The target is fructose-bisphosphatase from the Asgard group.

Target sequence: MSISKYNTLDSYLEAIQPEELSEILRELITISLEVPKQILTLLLGENDYSGIINVSGDEQLSLDIATQELFLQKIPNNLYSLLLGEETDEDNIKEGTGNFIILGDFIDGSSIIRSRSPGAIVNIINQEGITVAALTVSYTLYLRFDLATEIGFIQFIHDGESFRVIRDTLDISPSKSPVFGLGGKYNDHSAKQKLFVDALDIKGKNRYGGCMVQDMNNVFEKTGVFGYFAPKLRFVYEIIPYLYILSKVNGDGFYITADGHEIKYENIKPLDVKKLTQMHYLHRRVGFVGGSKDLIELWFKIDEL

Starting binder sequence: GLTPEEIEEKRQRMLNRVKGAMLWLAVNGKHPEEDRKFLKEIKEYLEANPGIDLEELKRLYRMVMEKINQ

Predicted starting complex, target first:
Amino acid sequence: MSISKYNTLDSYLEAIQPEELSEILRELITISLEVPKQILTLLLGENDYSGIINVSGDEQLSLDIATQELFLQKIPNNLYSLLLGEETDEDNIKEGTGNFIILGDFIDGSSIIRSRSPGAIVNIINQEGITVAALTVSYTLYLRFDLATEIGFIQFIHDGESFRVIRDTLDISPSKSPVFGLGGKYNDHSAKQKLFVDALDIKGKNRYGGCMVQDMNNVFEKTGVFGYFAPKLRFVYEIIPYLYILSKVNGDGFYITADGHEIKYENIKPLDVKKLTQMHYLHRRVGFVGGSKDLIELWFKIDEL
Amino acid sequence: GLTPEEIEEKRQRMLNRVKGAMLWLAVNGKHPEEDRKFLKEIKEYLEANPGIDLEELKRLYRMVMEKINQ
């Protein structure tokens, strides 16, 4: 049994350097507490039981735009130099005076929100383009937060009244009773991809749900693999933050370039900060596979067979 | 009955499953030296029998799974 270093969220956040980074994380976590009510308001439309539209009568923002806008409005602009997300385009780039860049998918899984809980993924980088924190939020029965920084991984929840640390360490390797979720149809996979899937199926259970946050939660809870071989997932604010988290929980992972080359996390070059305001760079999609080290090794072993 | 194309599809699917099990054993096997020799024999047998039928592939699959489950 390992000894916990951080019994409270506050003790973890106080240990983070620099203090500006800790302050950013407190803002993101606090704002996340407001998202469930906003989701319900937008999904239900502020109608009373008589069907009357909400009292404002103003144009309702889409769930995706409104959720990102909540963060844009509430994070003080002295805490970032850039605040960008999935809904960002050339006309709404958000600039500030701080030292970090906040990159987010502030609502993940909105397309299936009526059947599955959504989440959020945030990548915080420095001016050299290097990830310094990754935060994910699960908007389930209670709010679940998974956070990684240079001082390690921490998982905590908000139970409606207070924050509770669930664990401050996690080790997903070697796999145990693993789950796997790989997007796309088996018959559309390459020969290598089919072999990888068939190897995972030897001991793993297929649990592909279609929301990256929830599918990665399965990997963290059960051990396993999640991925999408085709260029579907967003490199900057979905894949990089999860590769960062995997590096803190004894996991492994890689992204797949347009010409089919695997790049493992330790070989990822810093993001080009100057290009983040170019939408083709910010929003680019690549392939991704991540999870337990022994299962990721199956992929690379194929080339030796 | 099944068409020749459907039979070949099932044969290819089972061949992929045999190869997947072999890959699993190669990475996760509990007896590395014994497993390596076993896998070499299976690989050589498959290479010598490129037209191996579905029932023989099922037999090979069971053999590899027995090793995995030891």

All structures and binding changes described here are computed predictions, not experimental observations.

Q: The binder's Arg13 hydrogen-bonds to target Tyr186 and pairs with Asp198. Its Leu23 rests among target Leu195, Ala199, Leu298, Lys301, Ile302 and Leu305, and its Trp24 against target Ile202, Lys203, Leu295 and Leu298. Is the Arg13His/Leu23Val/Trp24Val variant predicted to bind worse than the incumbent, here the starting design?

A: Yes, far worse, and it has no reliable bound position. Shrinking three contacting side chains probably removes too much interface, though their effects cannot be separated.

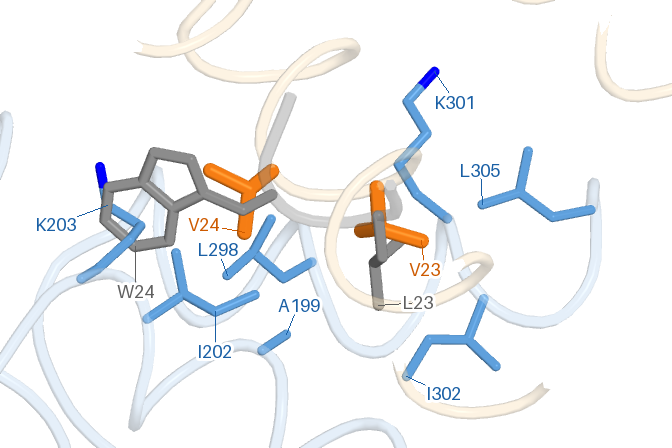
Leu23Val and Trp24Val near target Ala199, Ile202 and Leu298, with old side chains in gray, new ones in orange and target residues in blue. Only one of the repeated predictions is pictured each time, with dashes for its possible hydrogen bonds; the text counts only contacts that most of the models share.

Q: Glu44, in the binder's second helix, makes no lasting target contact. What does Glu44Arg do to predicted affinity?

A: It leaves it about unchanged and is not kept. Arginine does not engage the target either, which likely explains why reversing the charge matters little.

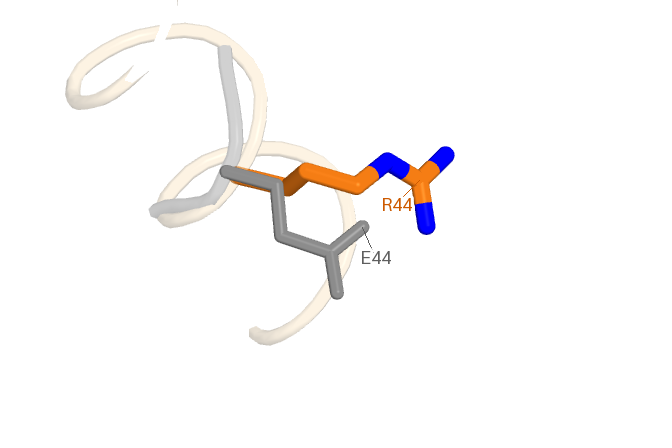
Glu44Arg, with no target residue close enough to draw.

Q: Binder Trp24 spans target Ile202, Lys203, Leu295 and Leu298. Is Trp24Ile alone worth pursuing?

A: No, it is predicted to bind worse. Isoleucine touches target Ala199, Ile202 and Lys203 but misses both leucines. Binder Arg17 gains a salt bridge to target Asp201, while binder Ala21, Leu23 and Ile68 lose packing. A short, branched side chain seems a poor replacement for a broad aromatic ring here.

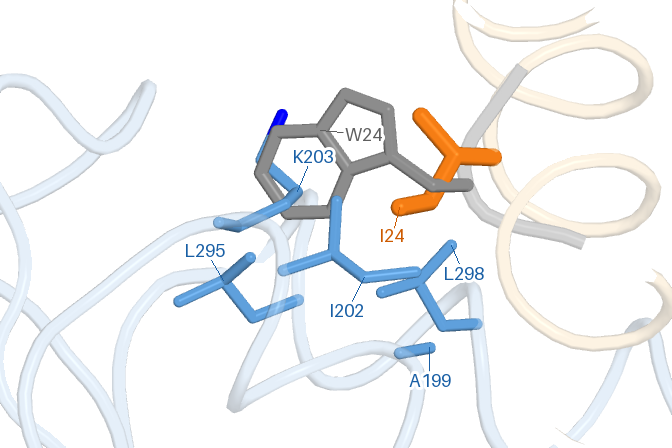
Trp24Ile beside target Ala199, Ile202, Lys203, Leu295 and Leu298.

Q: Binder Asn16 and Gly20 both graze the area around target Leu195 and Asp198, while binder Leu23 occupies a mostly hydrophobic pocket nearby. Would Asn16Met/Gly20Gln/Leu23Val be a step backward?

A: Yes, modelled binding worsens sharply, with no dependable docking arrangement. Glutamine may crowd the target and valine may underfill the pocket, but no substitution is isolated.

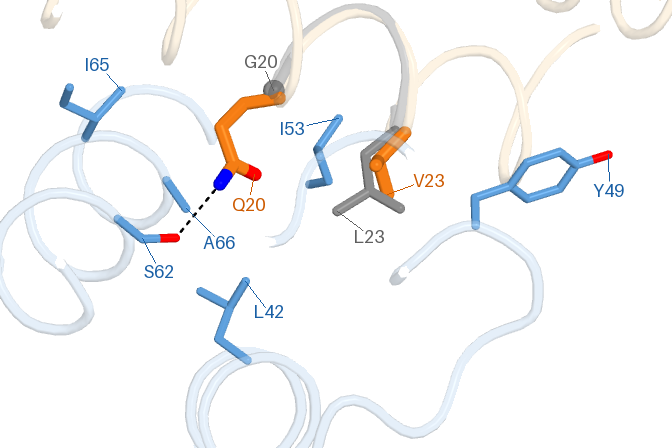
Gly20Gln and Leu23Val near target Leu42, Tyr49 and Ile53, with the old binder overlaid on the new pose.

Q: Binder Gly20 skims target Asp198 and Ala199, and binder Leu23 and Trp24 both touch target Leu298 and its surroundings. Is Gly20Leu/Leu23Tyr/Trp24Lys worse at binding than the incumbent?

A: Yes, it is predicted to be much worse, and its placement is uncertain. Added bulk and a new charge on a largely nonpolar surface could each contribute.

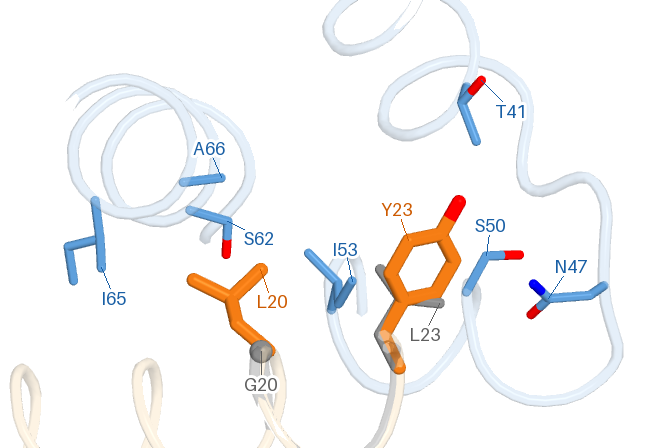
Gly20Leu and Leu23Tyr near target Thr41, Ile53 and Ile65, with the old binder superimposed on the new pose.

Q: Binder Leu23 sits between target Leu195 and Ala199 on one helix and Leu298, Lys301 and Ile302 on another. What does Leu23Tyr alone do to affinity?

A: It greatly lowers predicted affinity, and no convincing complex emerges. The pocket appears suited to leucine, with little tolerance for a longer, rigid ring ending in a hydroxyl.

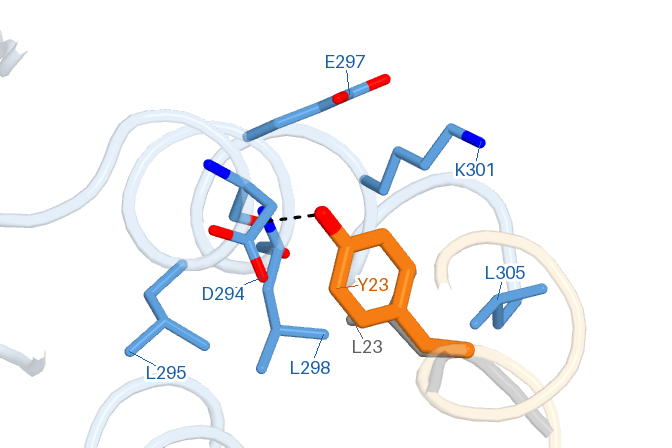
Leu23Tyr near target Glu297, Leu298 and Lys301, with the old binder laid over the new pose.

Q: Binder Asn16 lightly brushes target Tyr186, Lys194, Leu195 and Asp198, whereas binder Lys37 and Lys40 have no steady partners on the target. Is Asn16Thr/Lys37Glu/Lys40Glu worth pursuing?

A: Not for binding, which is predicted to stay about the same, so the starting design remains the incumbent. Threonine settles against target Lys194 and Asp198, and neither glutamate joins the interface. The extra packing brings no evident gain in this combination.

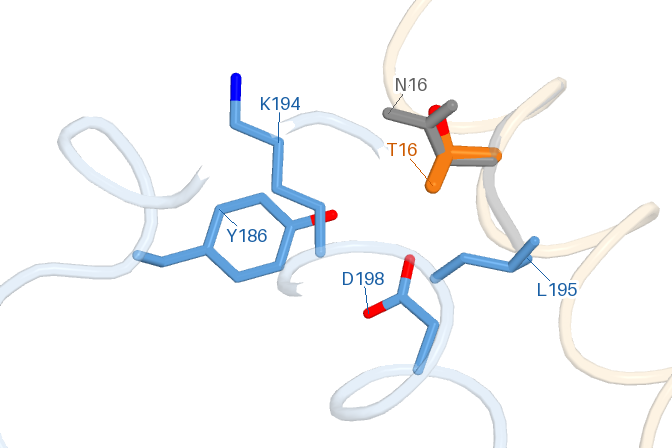
Asn16Thr beside target Tyr186, Lys194, Leu195 and Asp198.

Q: Binder Asn16 and Gly20 make glancing contact around target Asp198, as binder Asn28 does with target Asp294 and Leu298. Would Asn16Tyr/Gly20Tyr/Asn28Lys be a step backward?

A: Yes, predicted binding falls steeply, and the binder cannot be placed with confidence. A tyrosine where glycine faced the target could hold the helices apart, although this variant cannot assign the blame.

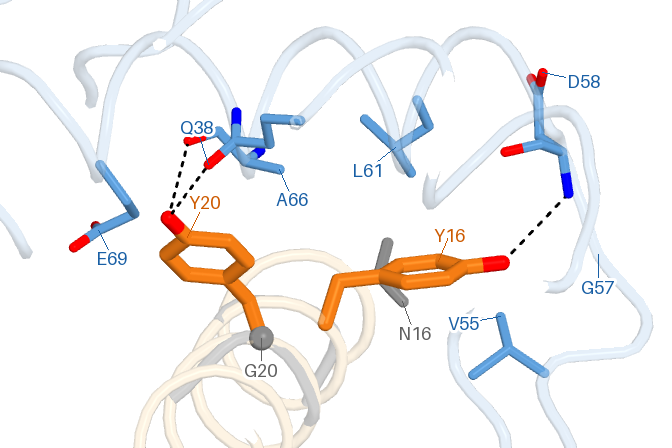
Asn16Tyr and Gly20Tyr near target Val55, Asp58 and Leu61, with the old binder overlaid on the new pose.

Q: Binder Gly20 only just reaches target Leu195, Asp198, Ala199 and Ile202. Is Gly20Ala worse at binding than the incumbent?

A: No, it is predicted to be better and becomes the incumbent. The new methyl group presses against target Asp198 and Ala199. Binder Arg13 loses its hydrogen bond and salt bridge, and binder Ala21 its packing with target Ile202, so those contacts seem dispensable. Alanine probably fills a small gap, and may also steady the first helix, since it favors helical structure more than glycine does.

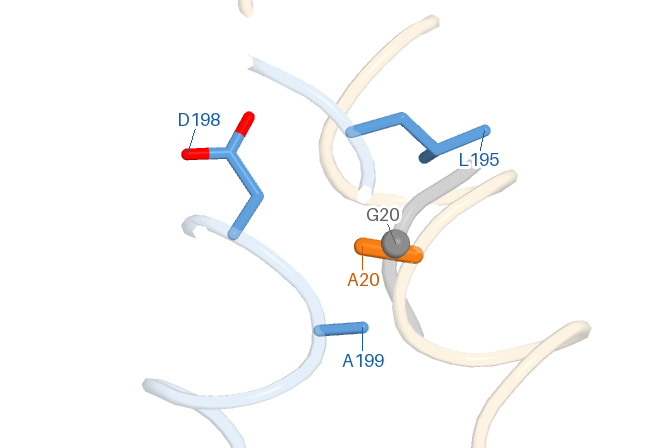
Gly20Ala beside target Leu195, Asp198 and Ala199.

Q: Binder Lys19 grazes target Leu195, binder Tyr61 grazes target Ile202, and binder Asn69 hydrogen-bonds to target Lys203. What does Lys19Tyr/Tyr61Met/Asn69Phe do to affinity?

A: It lowers computed affinity by a wide margin. The tyrosine and methionine make only faint contacts, while phenylalanine leans on target Lys203 without a hydrogen bond. Depriving that lysine of a polar partner may be costly, but the contacts do not clearly explain so large a drop.

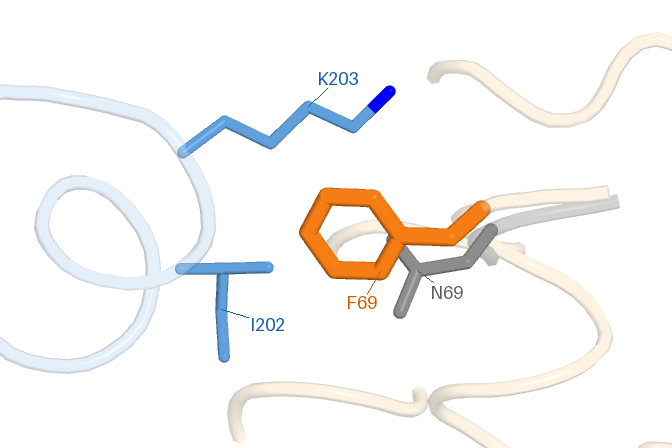
Asn69Phe beside target Ile202 and Lys203.

Q: In the incumbent, Leu23 nestles among target Leu195, Ala199, Leu298, Lys301 and Ile302. Is Leu23Asp worth pursuing?

A: No, it is expected to bind far worse, and no trustworthy pose is found. Aspartate offers less nonpolar surface, and its charge is costly to remove from water. Together with Leu23Tyr, this suggests that the pocket selects for both shape and hydrophobicity.

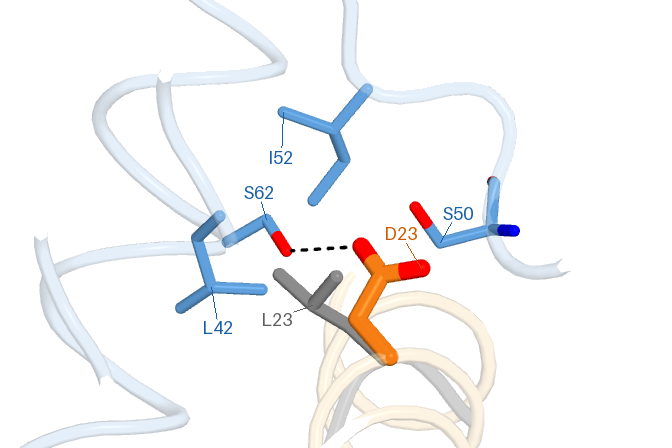
Leu23Asp near target Leu42, Ser50, Ile52 and Ser62, with the old binder superimposed on the new pose.

Q: Tyr61, in the binder's third helix, has marginal contact with target Ile202. Would Tyr61Glu be a step backward?

A: No, the prediction is more like standing still, and the incumbent stays. Glutamate makes no persistent target contact, so the ring was probably contributing little.

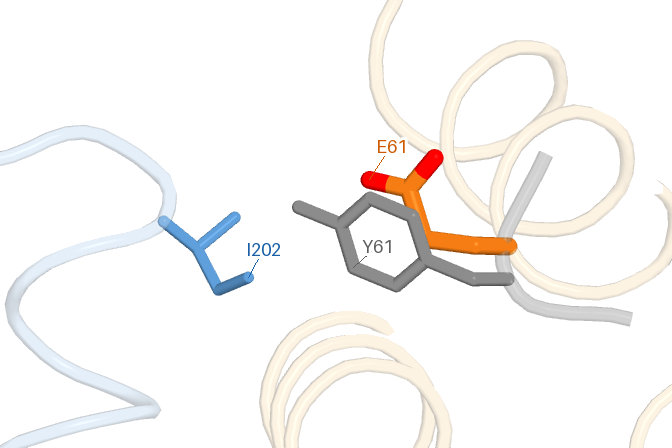
Tyr61Glu near target Ile202.

Q: Binder Val27 lies against target Glu297, Leu298 and Lys301. Is Val27Leu worse at binding than the incumbent?

A: Yes, it is predicted to be far worse, with no well-defined bound position. Leucine adds just one carbon, but it branches farther from the backbone and reaches farther out. The fit against this target helix may be too close to accept that.

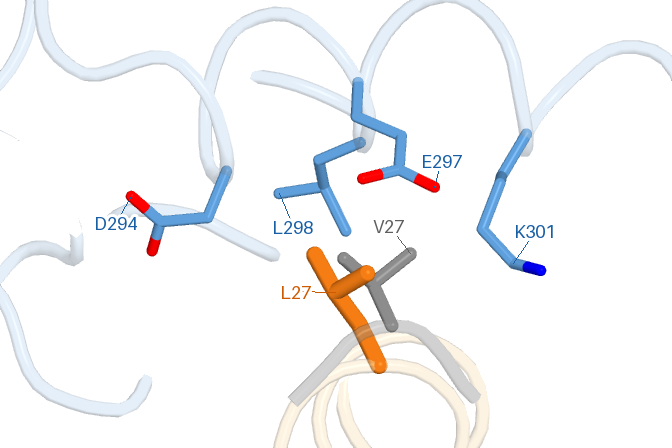
Val27Leu beside target Asp294, Glu297, Leu298 and Lys301.

Q: Binder Asn28 scarcely reaches target Asp294 and Leu298. What does Asn28Lys alone do to affinity?

A: It raises predicted affinity and joins Gly20Ala in the incumbent. Lysine lies along target Asp294, forms a salt bridge with it and hydrogen-bonds to Ser175 in a target loop. Binder Ala26 gains contact with target Lys301, while binder Leu23 loses target Leu298. Length and positive charge probably let lysine use partners that asparagine could not. The earlier loss with Asn16Tyr/Gly20Tyr/Asn28Lys therefore likely comes from one or both tyrosines.

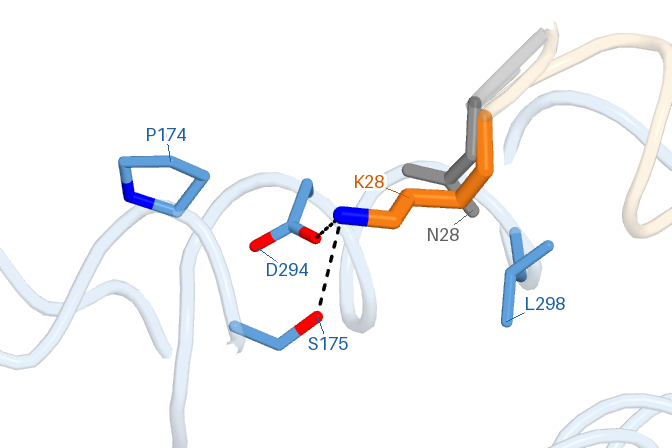
Asn28Lys beside target Pro174, Ser175, Asp294 and Leu298.

Q: Glu33, in the binder's second helix, has no stable contact with the target. Is Glu33Ala worth pursuing?

A: Not for binding; the prediction is essentially unchanged, and the substitution is dropped. Alanine also stays off the interface, the likely reason it matters little. Binder Leu23 regains target Leu298 without a clear benefit.

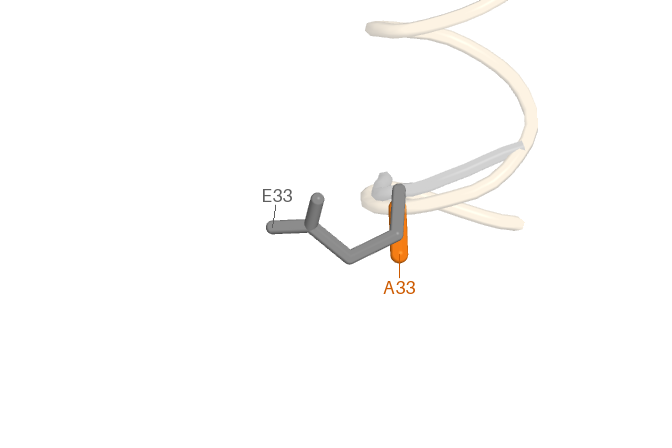
Glu33Ala, with no target residue near enough to show.

Q: Binder Lys19 lightly touches target Leu195. Would Lys19Trp be a step backward?

A: Yes, modelled binding worsens. Tryptophan reaches target Leu305, binder Asn16 and Trp24 gain hydrogen bonds, and binder Leu23 recovers target Leu298. However, Leu23 loses target Leu195 and Ala199, and binder Ala20 loses contact with target Ile202. The bulky ring may shift the helix, giving up central packing for less useful contacts.

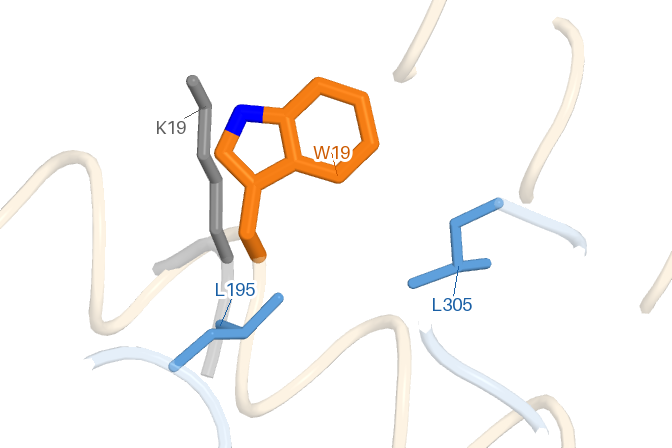
Lys19Trp beside target Leu195 and Leu305.

Q: Binder Asn16 brushes target Asp198; binder Trp24 covers target Ile202, Lys203, Leu295 and Leu298; and binder Asn69 hydrogen-bonds to target Lys203. Is Asn16Ala/Trp24Tyr/Asn69Asp worse at binding than the incumbent?

A: No, it is predicted to be better, and all three substitutions are kept. Alanine still only brushes target Asp198, tyrosine retains target Ile202 and Lys203, and aspartate forms a salt bridge with that lysine. Binder Leu23 again meets target Leu298. The charge pair is a plausible contributor, but no substitution can be credited alone. Tyrosine gives up the same target leucines as isoleucine did, so their loss may not be the whole explanation for Trp24Ile.

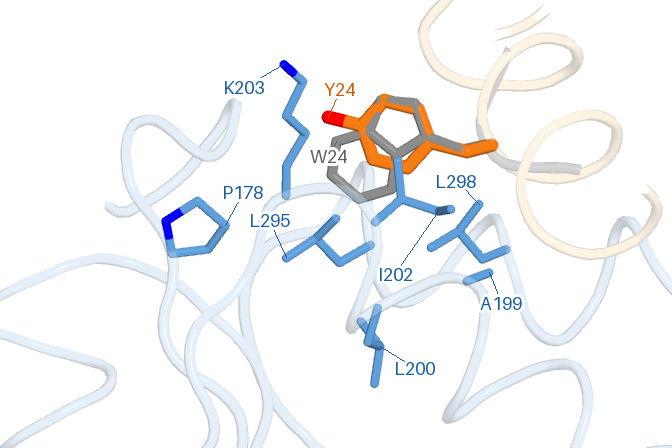
Trp24Tyr among target Ala199, Ile202, Lys203, Leu295 and Leu298.

This last variant is the best overall. It carries Asn16Ala/Gly20Ala/Trp24Tyr/Asn28Lys/Asn69Asp, has a confidently modelled interface and is predicted to bind far better than the starting design.

Final binder sequence: GLTPEEIEEKRQRMLARVKAAMLYLAVKGKHPEEDRKFLKEIKEYLEANPGIDLEELKRLYRMVMEKIDQ

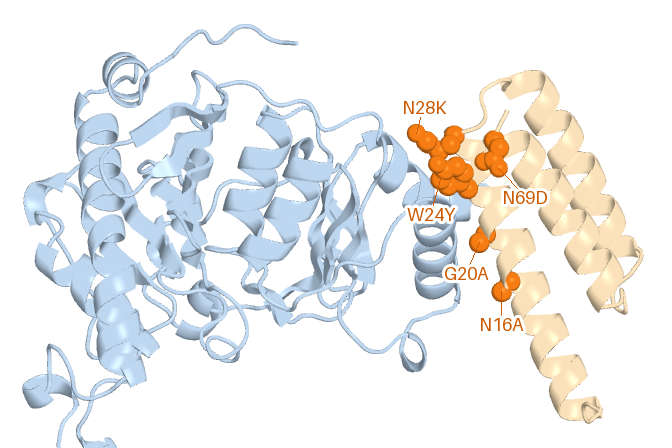
The final complex, with the target in pale blue, the binder in pale orange and side chains that differ from the start as orange spheres.

For this target, the predictions favor a closely fitted nonpolar center on the binder's first helix. That means alanine at binder position 20 against target Asp198 and Ala199, leucine at 23 in the pocket around target Leu195, Leu298 and Ile302, and valine at 27 against target Glu297, Leu298 and Lys301. An aromatic residue at binder position 24 appears to suit target Ile202 and Lys203. Binder Ala26 and Met65 add packing with target Lys301 and Ile202, respectively.

Around that center, they favor complementary charges: lysine at binder position 28 for target Asp294 and Ser175, and aspartate at 69 for target Lys203, though the aspartate is supported only as part of a combination.

They disfavor tyrosine or aspartate at binder position 23, isoleucine at 24, leucine at 27 and tryptophan at 19. Large residues at 20 and phenylalanine at 69 also look risky, although they appear only alongside other substitutions. The substitutions tried in the second helix, away from the interface, make little difference to predicted binding.